The target is a bacterial RNA 2',3'-cyclic phosphodiesterase, an enzyme that opens cyclic phosphates at the ends of RNA. The site is formed by several β-strands and their adjoining loops, and it mixes aromatic, polar and basic side chains.

Target sequence: MRAFFCIPIPDVLRDSIDAIARDLRSKTTMHASWVALENYHVTLGFLGDIDASLTVPLEALCRSLCTATAPFECVLDQVGAFPDADRARVIWVGGDAPQPFRKLSSALGAGLEELGFPRARSESHVHVTLTRIKDHPDPSLSNLIIRANPIELGRLFVDRIVLMESVLTQRGAIYSPLFTVNLRQPSA

Starting design, a 64-residue minibinder: MSRVKDILKRKFGMSDKEANEFINFIEMKYLNGGETADQDLKEIDDEDDVANILQDIYDDYEKS

The structures and binding effects described here all come from modelling, and none is an experimental result.

At the start, the binder's second helix lies against target residues T43 to F46, F82 and V90. The following loop and third helix approach target R132 and K134, while the fourth helix meets R87, R89 and R121. All mutations are in the binder, and each design is compared with the working design, the best found up to that point.

## Design 1: K29I, Y30V and D40Q

Together, K29I, Y30V and D40Q give a poorer predicted binder. In the second helix, I29 leaves target F82 for E123 and H127, and V30 keeps target F82 and V90 but loses the tyrosine's contacts with P83 and R89. In the third helix, Q40 exchanges a salt bridge to target K134 for a hydrogen bond to the R89 backbone. Any of these could contribute, and the starting design is kept.

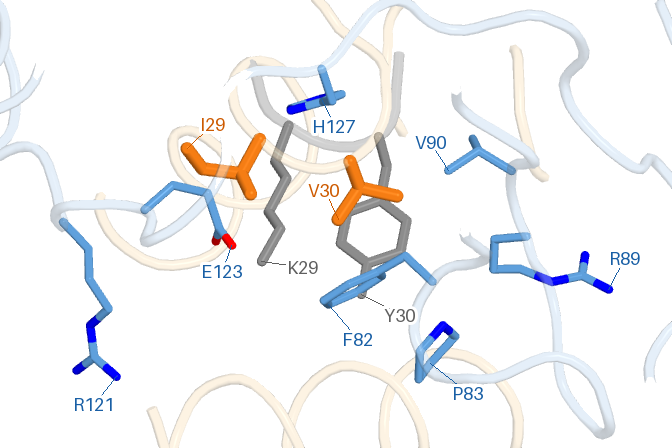
Y30V and K29I near target F82, V90, E123 and H127, with old side chains in gray, new ones in orange and target residues in blue. Throughout, dashed lines are the polar contacts of just the one model drawn; the text goes by what most predictions agree on, which may be fewer bonds.

## Design 2: M28F

With M28F, the design is predicted to bind better. Both side chains pack from the second helix against target T43, L44, G45 and F46, so the gain involves no new partner. A flat, rigid ring probably covers this stretch more fully than flexible methionine, especially where G45 leaves the strand exposed. The mutation enters the working design.

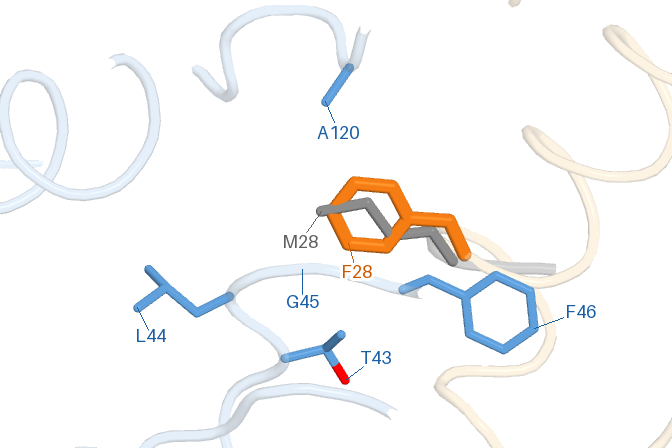
M28F beside target T43, L44, G45, F46 and A120.

## Design 3: Y30L

Y30L makes a far poorer predicted binder. Leucine still touches target F82, R89 and V90 but misses P83, and the salt bridge from binder D59 to target R87 disappears. Hydrophobicity alone seems insufficient here, perhaps because the patch needs the breadth of a ring. Tyrosine stays.

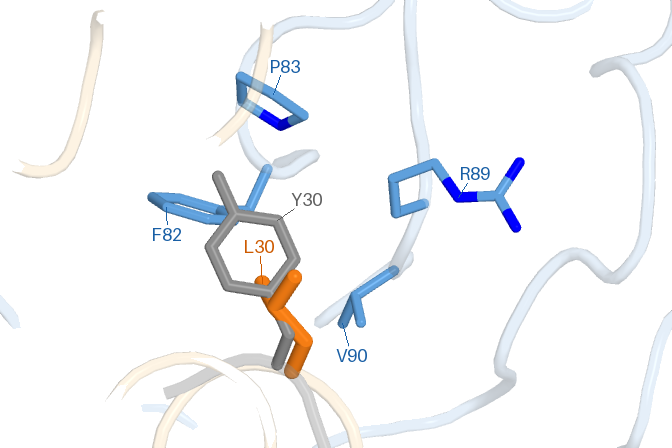
Y30L among target F82, P83, R89 and V90.

## Design 4: D40W

The D40W design is predicted to bind worse. Tryptophan packs against target R89, R132, I133 and K134 and hydrogen-bonds to the I133 backbone, yet K134 loses its salt bridges to both binder D40 and E35. A bulky ring apparently does not repay the polar interactions it displaces in this basic region, and it is not retained.

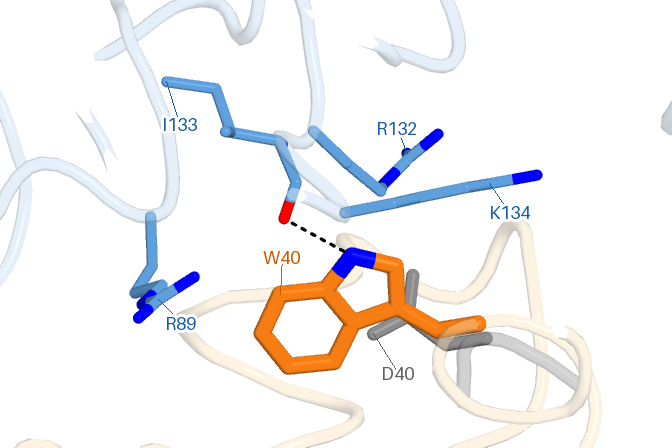
D40W beside target R89, R132, I133 and K134.

## Design 5: Y30I

Y30I is predicted to bind much worse. Of the tyrosine's partners, isoleucine keeps only target F82 and V90, and binder D59 again loses target R87. As with leucine, a shorter aliphatic side chain appears unable to span the patch. The working design is unchanged.

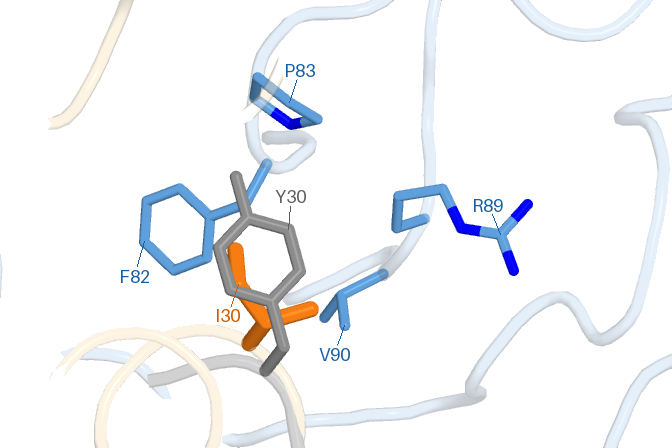
Y30I among target F82, P83, R89 and V90.

## Design 6: E35R, E43K and I53V

Combining E35R, E43K and I53V yields a far poorer predicted binder. Loop residue E35 forms salt bridges with target R132 and K134, whereas arginine puts a like charge near R132. Binder K43 loses the hydrogen bond to target H31, V53 still packs on target R89, and the binder shifts position. Repulsion is a plausible cause, though it is not isolated. All three are discarded.

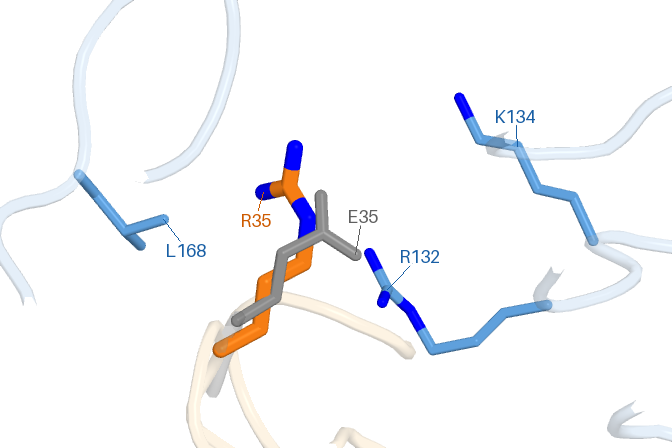
E35R near target R132, K134 and L168.

## Design 7: F28D

With F28D, the design is predicted to bind far worse. Aspartate touches target F46 and hydrogen-bonds to its backbone but gives up T43, L44 and G45. Salt bridges to target K134 and R87 are also lost. A small charged group probably cannot replace the nonpolar cover of methionine or phenylalanine, and F28 remains.

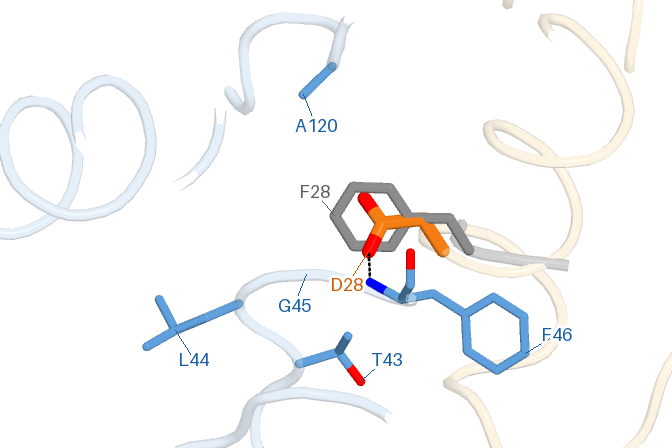
F28D against target T43 to F46, with A120 nearby.

## Design 8: N32G

N32G produces a better predicted binder. In the loop after the second helix, asparagine hydrogen-bonds to target T43 and T129 and, through its backbone, to H41. Glycine binds both H41 and T43 through its backbone, while binder F28 gains target A120 and binder N24 gains F46. Removing the side chain may let the loop settle closer, outweighing losses such as the contact of binder Y30 with target P83. G32 is carried forward.

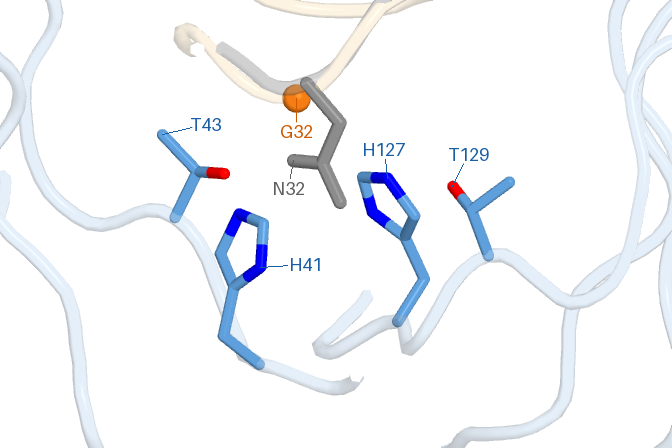
N32G near target H41, T43, H127 and T129.

## Design 9: N24S, E27P and T36I

The design bearing N24S, E27P and T36I is a much poorer predicted binder. In the working design, binder N24 and E27 pack on target F46, E27 pairs with target R2, and loop residue T36 touches R2 and L168. The mutant has no reliable placement, so its contacts cannot be read. Proline may disrupt the second helix, but its effect is not separable, and the set is dropped.

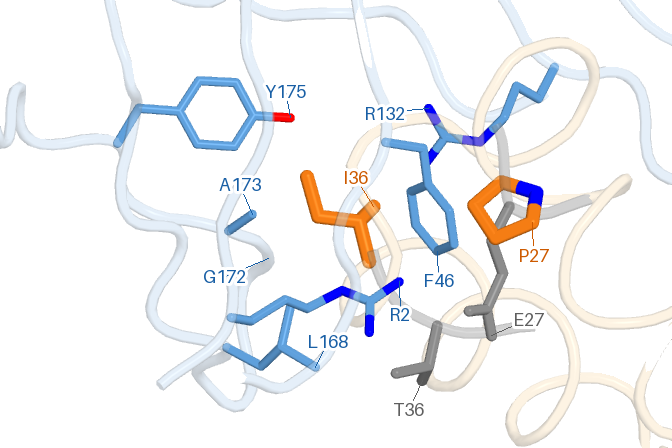
T36I and E27P, laid onto the earlier design's pose, near target R2, F46 and L168.

## Design 10: I53L

After I53L, the design is predicted to bind worse. Isoleucine in the fourth helix touches target R89 and K134, whereas leucine touches only R89, and binder I44 also loses K134. The isomers differ in branching, which suggests that shape matters against the long stems of these basic residues. I53 is kept.

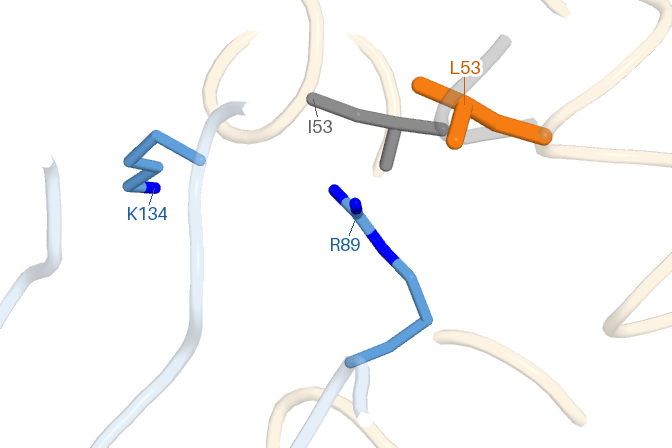
I53L beside target R89 and K134.

## Design 11: Y30K, E35Y and D49I

Y30K, E35Y and D49I together make a far poorer predicted binder. They remove the ring lying on target F82, R89 and V90, the acid paired with target R132, and a fourth-helix aspartate that only grazes target H136. The model cannot place this binder with confidence. Earlier results make the loss of Y30 a likely contributor, and none of the mutations is adopted.

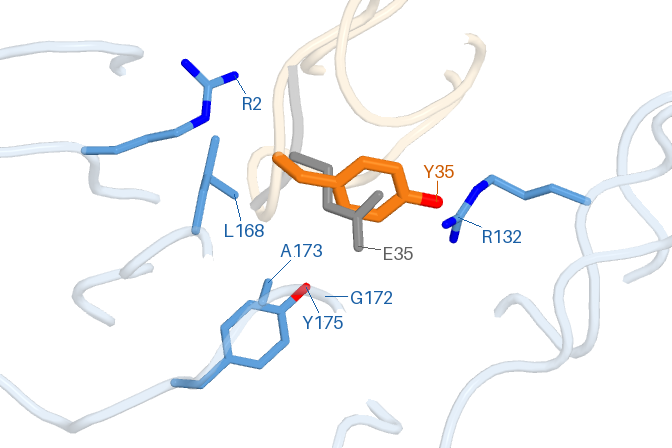
E35Y, laid onto the earlier design's pose, near target R2, R132 and L168.

## Design 12: N24H, D40N and D49Y

With N24H, D40N and D49Y, the design is predicted to bind better. Binder H24 keeps the packing on target F46, adds a hydrogen bond to its backbone and reaches P118. N40 trades salt bridges with target R132 and K134 for hydrogen bonds to R89 and the I133 backbone, and Y49 rests against target H136. Binder K29 also gains bonds to target E123 and H127. The rings plausibly add packing while the amide preserves polar contact, but no single mutation can be credited. All three join the working design.

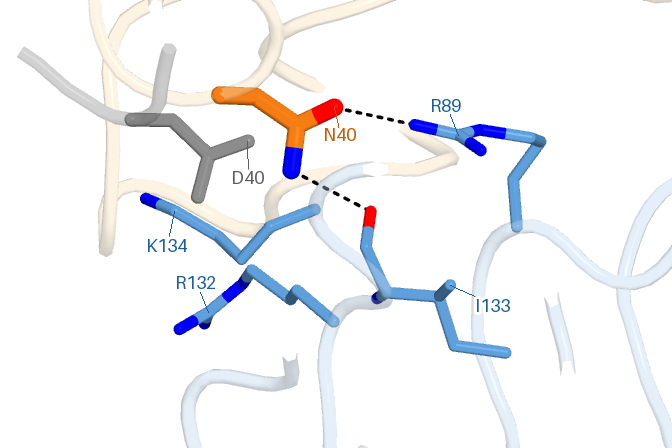
D40N among target R89, R132, I133 and K134.

## Design 13: Y30I, L31P and Y49L

The combination of Y30I, L31P and Y49L is predicted to bind much worse. Binder I30 leaves the patch around target F82 for R132. P31 still touches R132 but loses leucine's backbone hydrogen bond to it, while L49 stays on target H136. The result agrees with Y30I alone, although proline may also distort the helix end. The working design stands.

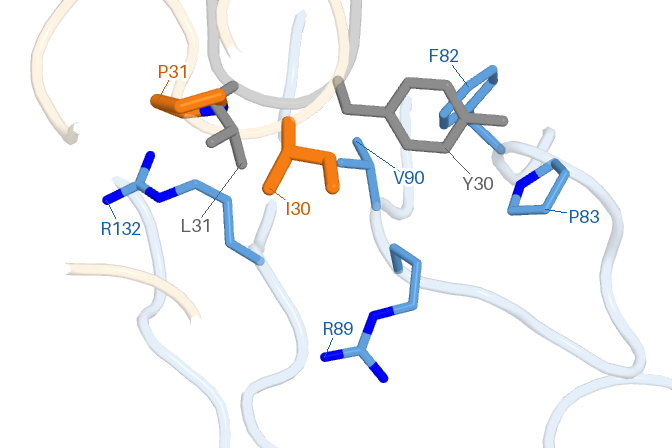
Y30I and L31P near target F82, P83, R89, V90 and R132.

## Design 14: L41D, D60E and S64H

A far poorer predicted binder results from L41D, D60E and S64H. Binder position 41 loses a faint contact with target R89, position 60 remains marginal near target P83, and H64 loses serine's backbone hydrogen bond to target R121. Binder K29 also parts from target E123 and H127. The small changes at the mutated positions do not readily explain so large an effect, and the mutations are set aside.

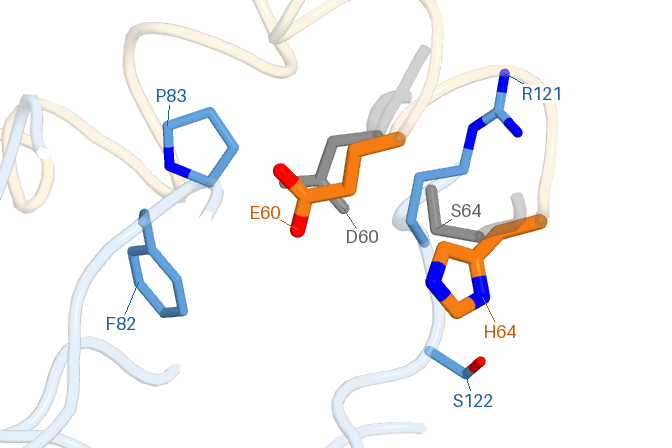
S64H and D60E near target F82, P83, R121 and S122.

## Design 15: F28M, K29Y and G32L

Introducing F28M, K29Y and G32L gives a much poorer predicted binder. Binder M28 loses target L44, and Y29 moves to target R121, abandoning F82, E123 and H127. L32 packs on target T43 in place of glycine's backbone bonds to H41 and T43. Undoing two earlier gains probably contributes, though the shares are unknown. None is kept.

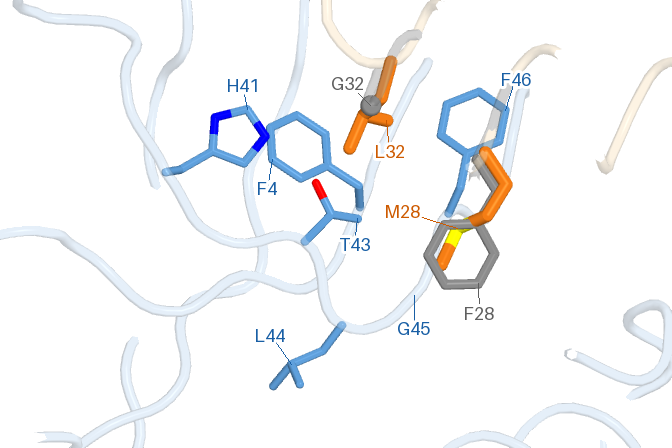
F28M and G32L beside target F4, H41 and T43 to F46.

## Design 16: E35D

The E35D design is predicted to bind about as well as the working design. Aspartate keeps the backbone hydrogen bond to target R2 but loses S33, R132 and K134. Binder E43 forms a salt bridge with K134, which may compensate. With no clear gain, E35 stays.

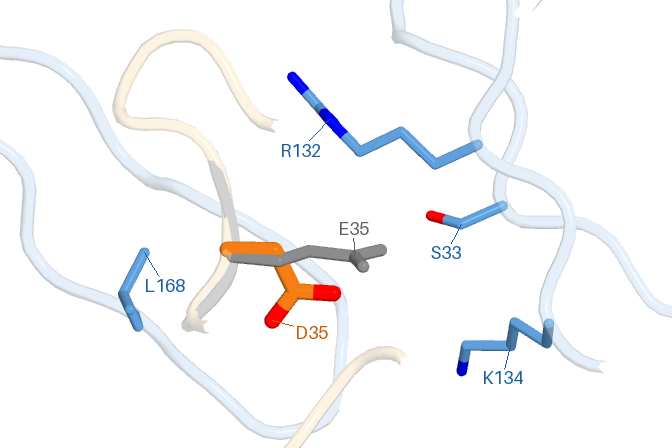
E35D near target S33, R132, K134 and L168.

## Design 17: K29D

K29D is predicted to bind far worse. Lysine packs on target F82, pairs with E123 and makes a backbone hydrogen bond to H127. Aspartate loses all of these and brings a negative charge near E123, so repulsion probably compounds the lost packing. K29 is retained.

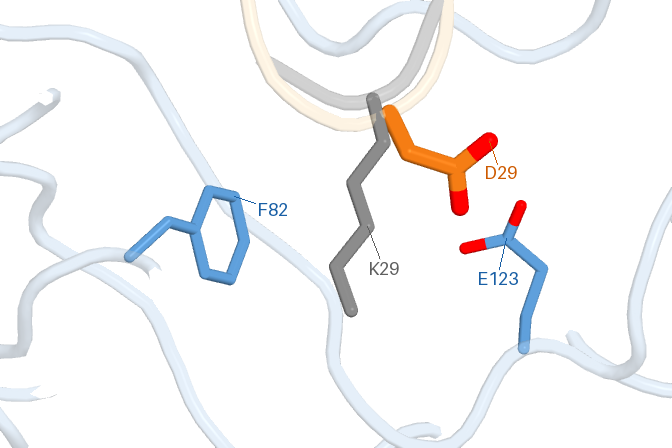
K29D beside target F82 and E123.

## What the predictions favor

The best design overall is design 12, which carries N24H, M28F, N32G, D40N and D49Y. It is a far better predicted binder than the starting design, and its interface is modelled with confidence.

Final sequence: MSRVKDILKRKFGMSDKEANEFIHFIEFKYLGGGETADQNLKEIDDEDYVANILQDIYDDYEKS

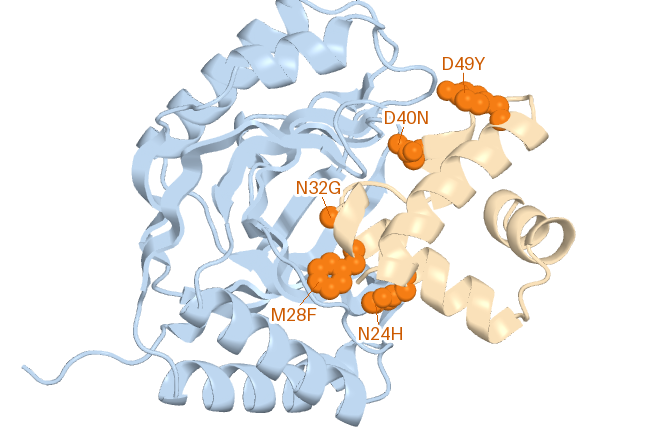
The final complex, with the target in pale blue, the binder in pale orange and side chains that differ from the start as orange spheres.

The predictions favor an interface carried by the binder's second helix and the following loop. Position 28 prefers phenylalanine over target T43 to F46, and position 30 prefers tyrosine against target F82, R89 and V90. Between them, lysine at 29 suits target F82 and E123, while glycine at 32 offers its backbone to target H41 and T43.

Around this core, the target's basic residues accept either acid at binder position 35 and prefer isoleucine to leucine at 53. H24, N40 and Y49 are supported only as a group. The predictions argue against aspartate at 28 or 29, aliphatic replacements at 30 and tryptophan at 40. More tentatively, since these appear only in combinations, they also disfavor a positive charge at 35, bulk at 32 and proline in the second helix.